The target is the pyocin activator protein PrtN, from Pseudomonadota.

Target sequence: MNTPFLLIAMYDARAVIPIEWVARDFFSHLTAEKLVRKISAGDIALPLVRIEDSARCAKGVALLDLAAYIDRRVEAARKECQQLTGQG

Starting minibinder sequence: NLSFFSEPGPELRDLAKGLVKLEKLQRRAVEENVPFSEEDRREAREVARKMKELLRSDPEDLEIFKAFYDEIAEEDNE

Backbone model:
Amino acid sequence: MNTPFLLIAMYDARAVIPIEWVARDFFSHLTAEKLVRKISAGDIALPLVRIEDSARCAKGVALLDLAAYIDRRVEAARKECQQLTGQG
Amino acid sequence: NLSFFSEPGPELRDLAKGLVKLEKLQRRAVEENVPFSEEDRREAREVARKMKELLRSDPEDLEIFKAFYDEIAEEDNE
Repeated sequence: MNTPFLLIAMYDARAVIPIEWVARDFFSHLTAEKLVRKISAGDIALPLVRIEDSARCAKGVALLDLAAYIDRRVEAARKECQQLTGQG
Repeated sequence: NLSFFSEPGPELRDLAKGLVKLEKLQRRAVEENVPFSEEDRREAREVARKMKELLRSDPEDLEIFKAFYDEIAEEDNE
């Protein structure tokens, strides 16, 4: 999987991706607020990081953690497909 | 830019070194809550630009790059 390469290109090598961008690009069925709630509840296994500790308390996801999450989801889907087709 | 890499080995190896360095800087930035220096940010954006070009180029170049990246990342041992 080339996921870190793609995310580095996509997000201009930012270390932390704003949660609004993560929602827009990878969780389009959720608002950023709903995404934060699901992450905080443990429903989405993706570490949440503070971008800035100013009055806004902005949140994001480390680029490399997002890449790892995507890879885990792809691998899980591949294994499910394999089970359904009997490829072992 | 990557059209200048019809013999791409050294340039792709240098990019792979840059990417391994960038990933270390990204981990450190997150773990220590320390933003990139202006110089590191400039280098990071240059790596991102070159990665965009590589991803749009001949798939064989990407495979060569991945081989260098894997070698360098393993040697560096994080």

All structures were computed, and each effect was inferred by comparing predicted interfaces rather than by measurement.

The first design changed the binder's arginine 27 to valine, alanine 48 to lysine, leucine 55 to isoleucine and lysine 66 to tyrosine. The original residues touched the target's Leu64, Ile8 and Asp12, Leu6, and Asn2 and Phe5, respectively. Predicted binding fell sharply, and the starting sequence remained the working design. No reliable complex emerged, although a long lysine may have been hard to fit where alanine lay close against the target.

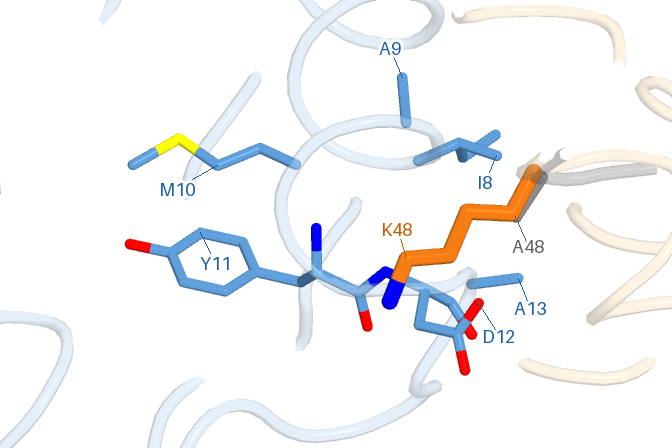
Alanine 48 to lysine, overlaid on the earlier pose near target Ile8 and Asp12, with the old side chain gray, the new orange and target residues blue. Only one of the repeated predictions is pictured each time, with dashes for its possible hydrogen bonds; a bond that most other predictions lack is treated as absent in the text.

Next came glutamine 26 to valine and tyrosine 69 to leucine. Gln26, in the binder's first helix, hydrogen-bonded to the target backbone at Ala13 and Arg14, while Tyr69, in the third, rested on target Phe5. This binder was predicted to be much weaker, and its placement was uncertain. Both replacements were shorter and may have fallen short of their partners.

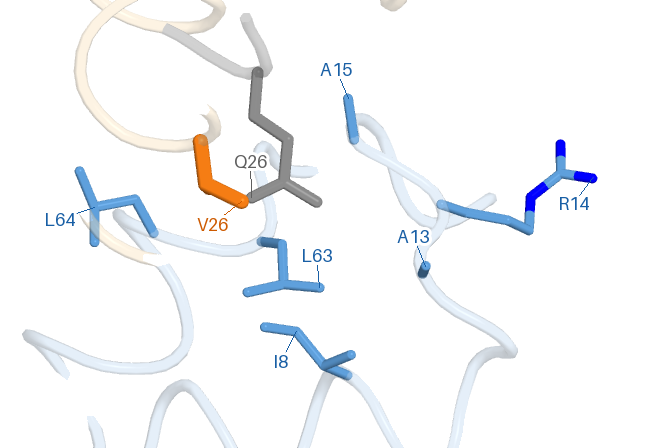
Glutamine 26 to valine, near target Ala13, Arg14 and Ala15.

Phenylalanine 65 to tyrosine and tyrosine 69 to methionine altered neighboring rings that both met target Phe5. If tested, the design would be expected to finish far behind the working design. It found no dependable pose; an added hydroxyl or a lost ring could each have disturbed this nonpolar cluster.

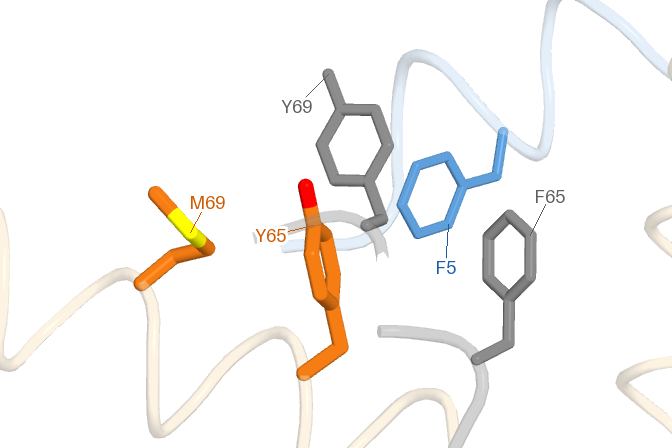
Phenylalanine 65 to tyrosine and tyrosine 69 to methionine, overlaid on the earlier pose at target Phe5.

Another design combined glutamate 23 to phenylalanine, glutamine 26 to methionine, lysine 52 to arginine and tyrosine 69 to phenylalanine. Glu23 had touched target Leu64, Gln26 the loop from Ala13 to Ala15, Lys52 Ala9, and Tyr69 Phe5. Predicted affinity improved, and this became the working design.

Phe23 spread across target Pro4, Ile8 and Leu64. Met26 gave up the backbone hydrogen bonds but lay against Ile8, Ala13, Ala15 and Leu64. Arg52 added a hydrogen bond to the Ala9 backbone and a salt bridge to Asp12, while Phe69 stayed on Phe5. Covering nonpolar surface with nonpolar side chains and pairing opposite charges probably helped, though no mutation was tried alone.

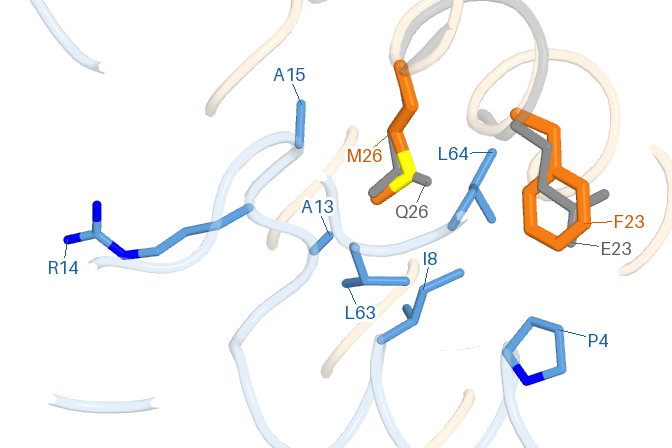
Glutamine 26 to methionine and glutamate 23 to phenylalanine, among target Pro4, Ile8, Ala13, Ala15 and Leu64.

Leucine 19 to phenylalanine, methionine 26 to leucine, valine 30 to leucine and leucine 55 to valine followed. These positions faced the target's Phe5, the patch between Ile8 and Leu64, Ala62, and Leu6, respectively. The computed effect was a large reduction in binding, with no trustworthy pose. Every replacement was hydrophobic, suggesting that shape mattered as well as polarity.

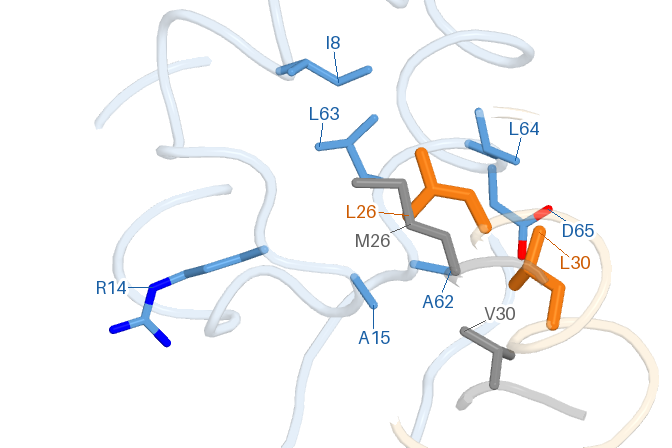
Methionine 26 to leucine and valine 30 to leucine, near target Ile8, Ala15, Ala62 and Leu64.

Arginine 45 to lysine altered a second-helix residue that formed a salt bridge with target Asp12; the accompanying isoleucine 72 to alanine lay at a position with no lasting target contact. Predicted binding was essentially unchanged, and neither was adopted. Lys45 only grazed Asp12, so this bridge appeared dispensable, perhaps because the binder's Arg41 and Arg52 still paired with that aspartate.

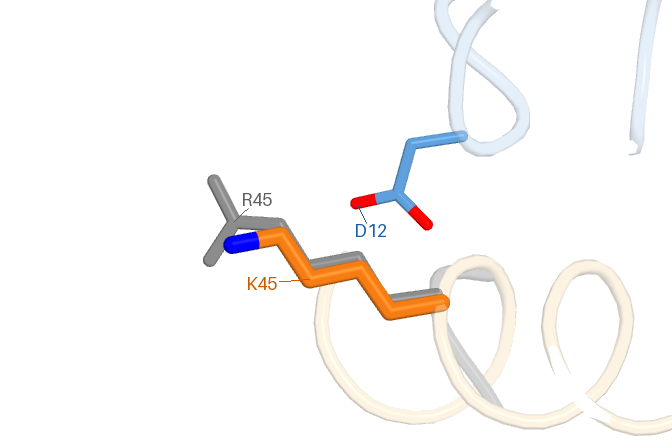
Arginine 45 to lysine, beside target Asp12.

The next pair was leucine 22 to isoleucine and valine 30 to alanine. Leu22 lay against target Ile8 and Ala13, and Val30 against Ala62. The resulting binder was modelled as weaker than the working design. Neither new residue held onto the target, and fresh contacts from binder Leu19 and Phe23 did not compensate. Isoleucine branches nearer the backbone than leucine, and alanine is shorter than valine, so both plausibly lost reach.

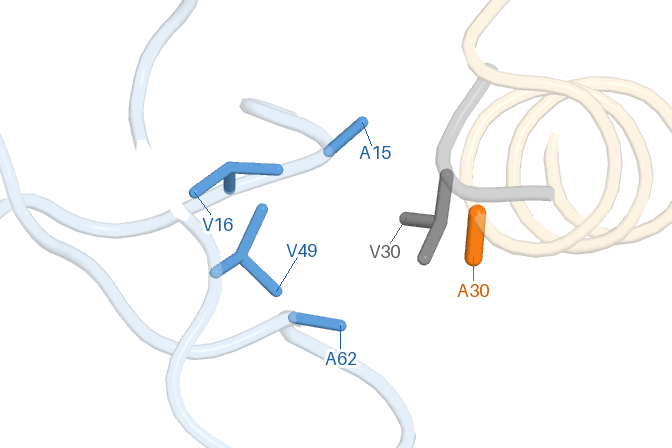
Valine 30 to alanine, near target Ala15, Val16, Val49 and Ala62.

Leucine 19 to threonine was paired with glutamate 60 to alanine. Leu19 touched target Phe5, whereas Glu60 had no persistent partner on the target. In a test, this design would be expected to come out ahead, and it became the working design. Thr19 still met Phe5, and Ala60 remained unengaged. Elsewhere, binder Phe23 reached Phe5, Met26 reached Leu63 and Met51 reached Ala9, while Arg41 no longer lay close to the like-charged target Arg14. Binder Ala48 left Ala13, and Lys66 left Phe5. The smaller threonine may have let the helices settle differently, but the mutations' contributions could not be separated.

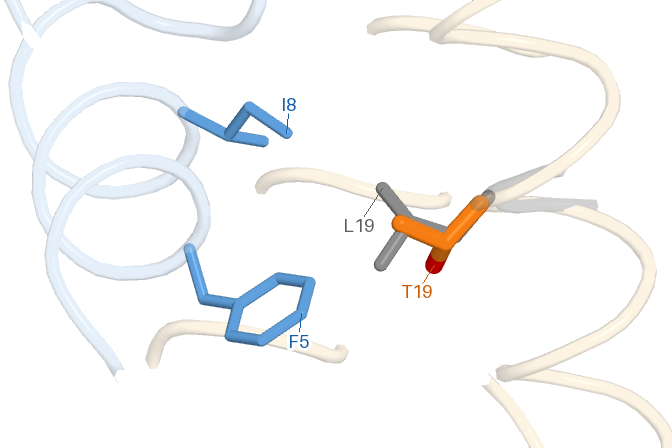
Leucine 19 to threonine, beside target Phe5 and Ile8.

Leucine 22 to glutamine and alanine 48 to arginine changed residues that both bordered target Ile8, with Leu22 also on Ala13 and Ala48 on Asp12. Predicted affinity was greatly diminished, and the complex was poorly defined. Although arginine might have paired with Asp12, crowding there or a polar amide against Ile8 could have outweighed any attraction.

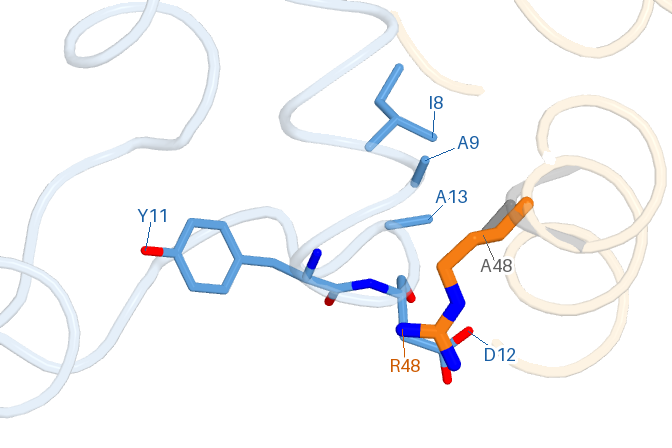
Alanine 48 to arginine, overlaid on the earlier pose near target Ile8 and Asp12.

A further design carried threonine 19 to methionine, alanine 44 to histidine, alanine 48 to leucine and leucine 55 to glutamate. Thr19 met target Phe5, Ala44 skimmed Ala13, Ala48 sat against Ile8 and Asp12, and Leu55 covered Leu6. The modelled effect was a steep loss of binding, without a credible pose. Extra bulk at 48 and a charge facing Leu6 were both plausible causes.

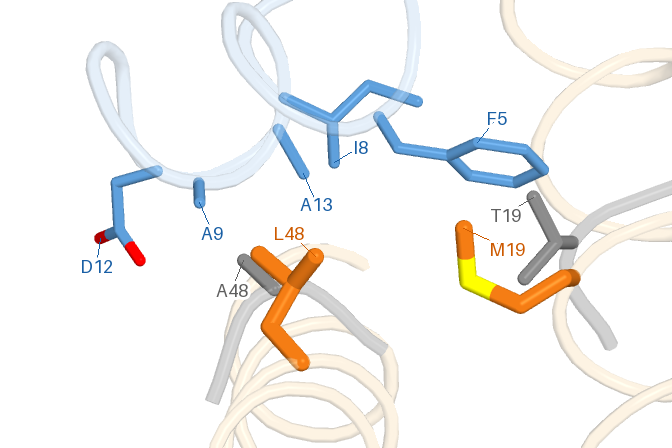
Alanine 48 to leucine and threonine 19 to methionine, near target Phe5, Ile8 and Asp12.

Methionine 26 to tyrosine, alanine 44 to phenylalanine, valine 47 to phenylalanine and phenylalanine 65 to methionine came next. Met26 spanned the target from Ile8 and Ala15 to Leu63 and Leu64; Ala44 and Val47 only brushed Ala13 and Ile8, and Phe65 met Phe5. Predicted binding dropped greatly, and the binder could not be placed with assurance. The rigid rings may not have fitted where flexible or small side chains had.

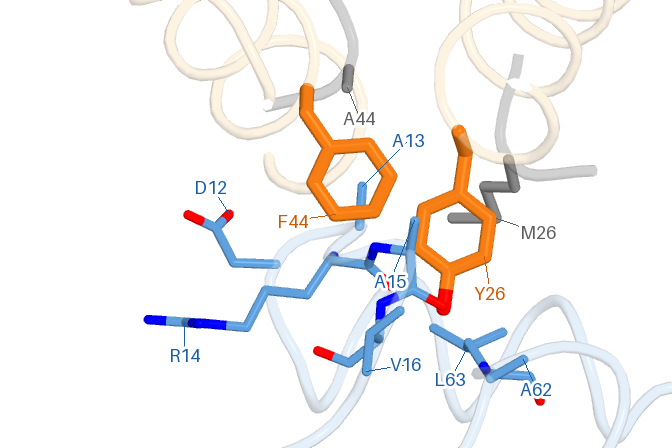
Methionine 26 to tyrosine and alanine 44 to phenylalanine, overlaid on the earlier pose near target Ala13, Ala15 and Leu63.

Leucine 22 to tyrosine and phenylalanine 23 to valine were combined with alanine 44 to leucine and leucine 55 to phenylalanine. Leu22 touched target Ile8 and Ala13, Phe23 covered Pro4, Phe5, Ile8 and Leu64, Ala44 skimmed Ala13, and Leu55 met Leu6. This binder was predicted to be far weaker. Tyr22 did gain hydrogen bonds to the Ala13 and Arg14 backbone, Leu44 reached Ala13, and Phe55 extended to Asn2 and Phe5. However, Val23 kept only a glancing contact with Leu64, and binder Arg41 released Asp12. These losses apparently outweighed the gains.

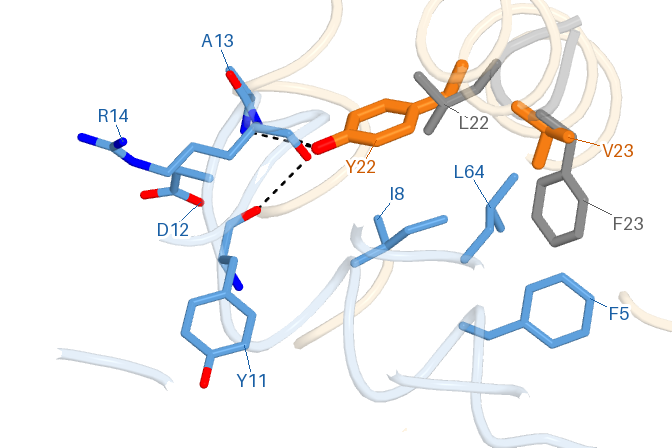
Leucine 22 to tyrosine and phenylalanine 23 to valine, near target Phe5, Ile8, Ala13, Arg14 and Leu64.

Phenylalanine 23 to leucine revisited that position, alongside arginine 45 to methionine, arginine 52 to glutamate and leucine 55 to lysine. Both arginines had formed salt bridges with target Asp12, and Leu55 had lain on Leu6. If made, the design would be expected to trail by a wide margin. Lys55 still touched Leu6, but Leu23 scarcely reached Ile8 and Leu64, and all salt bridges to Asp12 vanished, including that from binder Arg41. Glutamate near an aspartate was probably repulsive, and leucine seemed too small to replace the ring.

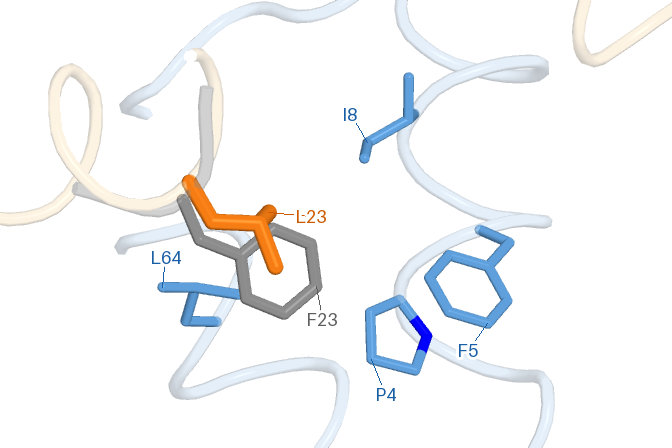
Phenylalanine 23 to leucine, near target Pro4, Phe5, Ile8 and Leu64.

Another design introduced alanine 29 to leucine, arginine 52 to tyrosine, lysine 66 to arginine and phenylalanine 69 to histidine. Ala29 brushed target Ala15, Arg52 engaged Ala9 and Asp12, Lys66 hydrogen-bonded to Asn2, and Phe69 met Phe5. Predicted affinity was diminished. Leu29 reached Ala15, and Arg66 and His69 kept their predecessors' partners, but Tyr52 made neither of arginine's polar interactions. Binder Arg41 also lost its salt bridge, and Met26 left Leu64. Weaker pairing with Asp12 was one likely cost.

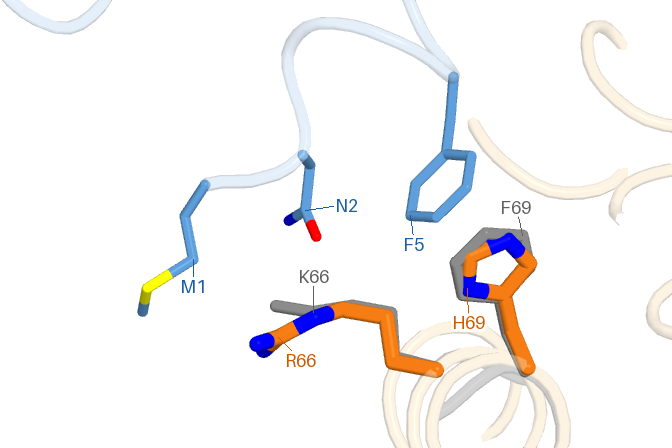
Lysine 66 to arginine and phenylalanine 69 to histidine, near target Met1, Asn2 and Phe5.

Threonine 19 to isoleucine and methionine 51 to glycine both affected residues on target Phe5, with Met51 also touching Ala9. The computed effect was a large reduction in binding. Ile19 stayed on Phe5, but Gly51 made almost no contact, binder Phe23 slipped off Phe5, and Lys66 lost its hydrogen bond to Asn2. Glycine probably left a hollow and may have loosened the second helix.

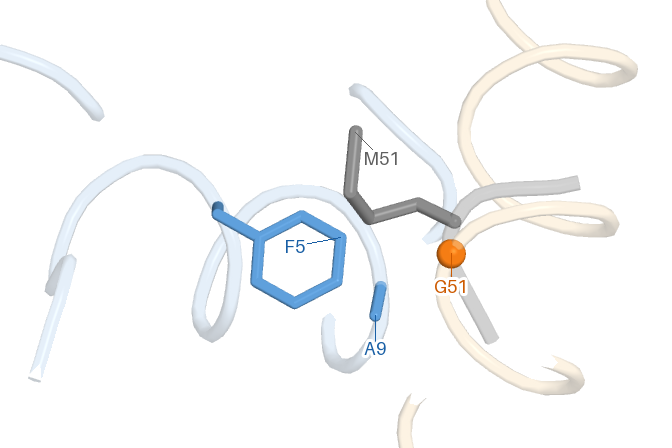
Methionine 51 to glycine, beside target Phe5 and Ala9.

Arginine 41 to tyrosine, alanine 48 to glycine, methionine 51 to phenylalanine and phenylalanine 69 to tyrosine were tried together. Arg41 held target Asp12 by a salt bridge and hydrogen-bonded to the Asp12 and Ala13 backbone. Ala48 bordered Ile8 and Asp12, and the others met Phe5. Predicted binding was much reduced. Phe51 and Tyr69 preserved their contacts, but Tyr41 disengaged, Gly48 hardly touched the target, and binder Leu22 and Arg45 lost their hold. The damage therefore seemed to center on Ile8 and the Asp12 loop.

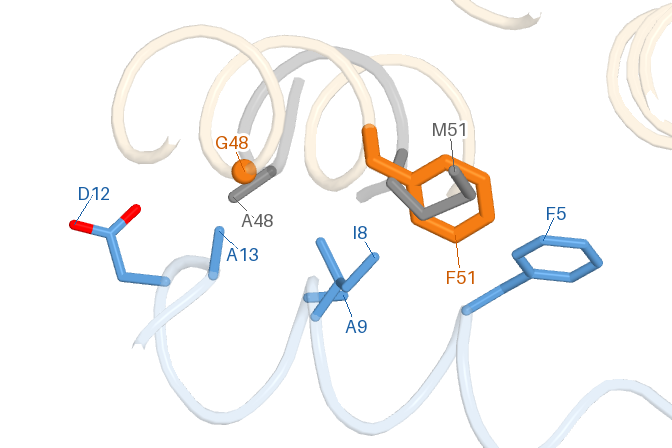
Methionine 51 to phenylalanine and alanine 48 to glycine, near target Phe5, Ile8, Ala9 and Asp12.

Arginine 27 to tyrosine, alanine 44 to phenylalanine, alanine 48 to isoleucine and methionine 51 to valine followed. Arg27 lay along target Leu64, Ala44 skimmed Ala13, Ala48 met Ile8 and Asp12, and Met51 met Phe5 and Ala9. This binder was modelled as weaker. Tyr27 only grazed Leu64, Phe44 found no partner, Ile48 traded Ile8 for Ala13, and Val51 traded Ala9 for Ile8. Binder Arg41 and Arg45 lost their salt bridges, perhaps because the added bulk displaced the second helix from Asp12.

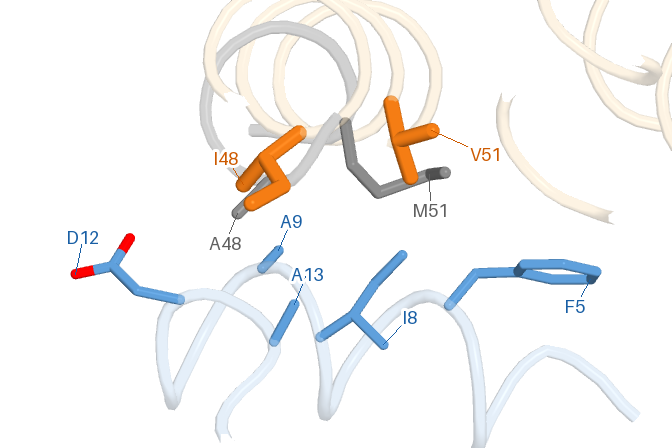
Alanine 48 to isoleucine and methionine 51 to valine, near target Phe5, Ile8, Asp12 and Ala13.

Threonine 19 to methionine and methionine 51 to tyrosine enlarged residues facing target Phe5. If tested, this design would be expected to finish about level with the working design, which was kept. Met19 added Ile8, while Tyr51 retained Phe5 but lost Ala9, and binder Arg41 gave up its salt bridge. Gains and losses may have balanced, and these positions evidently had room for larger side chains.

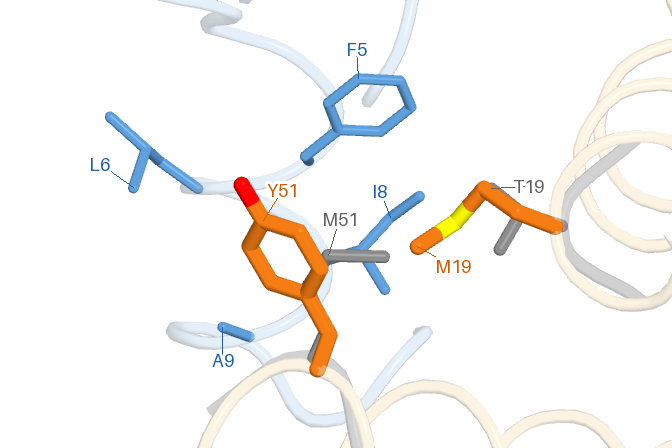
Methionine 51 to tyrosine and threonine 19 to methionine, near target Phe5, Ile8 and Ala9.

The best design overall carried Thr19, Phe23, Met26, Arg52, Ala60 and Phe69 as its mutations. It was predicted to bind far better than the starting sequence, with a confidently modelled interface.

Final sequence: NLSFFSEPGPELRDLAKGTVKLFKLMRRAVEENVPFSEEDRREAREVARKMRELLRSDPADLEIFKAFFDEIAEEDNE

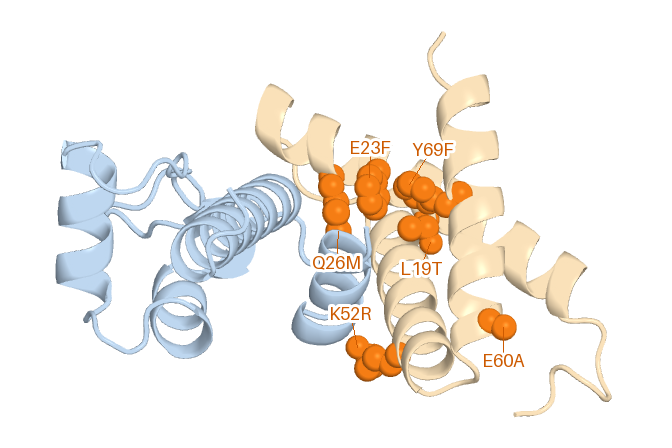
The final complex, with the target pale blue, the binder pale orange and side chains differing from the start as orange spheres.

The predictions favored a binder that covered the target's nonpolar face with well-fitted side chains. Phenylalanine at binder position 23 and flexible methionine at 26 joined the Ile8 region to Leu63 and Leu64, flanked by Leu22 and Val30. Target Phe5 was best surrounded by rings at 65 and 69 and a substantial side chain at 51, with threonine at 19 sufficient. Leu55 covered target Leu6, and Lys66 supplied a hydrogen bond to Asn2.

At target Asp12, the predictions favored arginines at binder positions 41 and 52, which could engage both the charge and the nearby backbone; Arg45 mattered less. Alanine was preferred at 48, since every design with a larger residue or glycine there fared worse. Also disfavored were smaller side chains at 23, glycine at 51, an acid at 52 and replacements for Leu22. Because these mutations always came in groups, each preference remained an inference.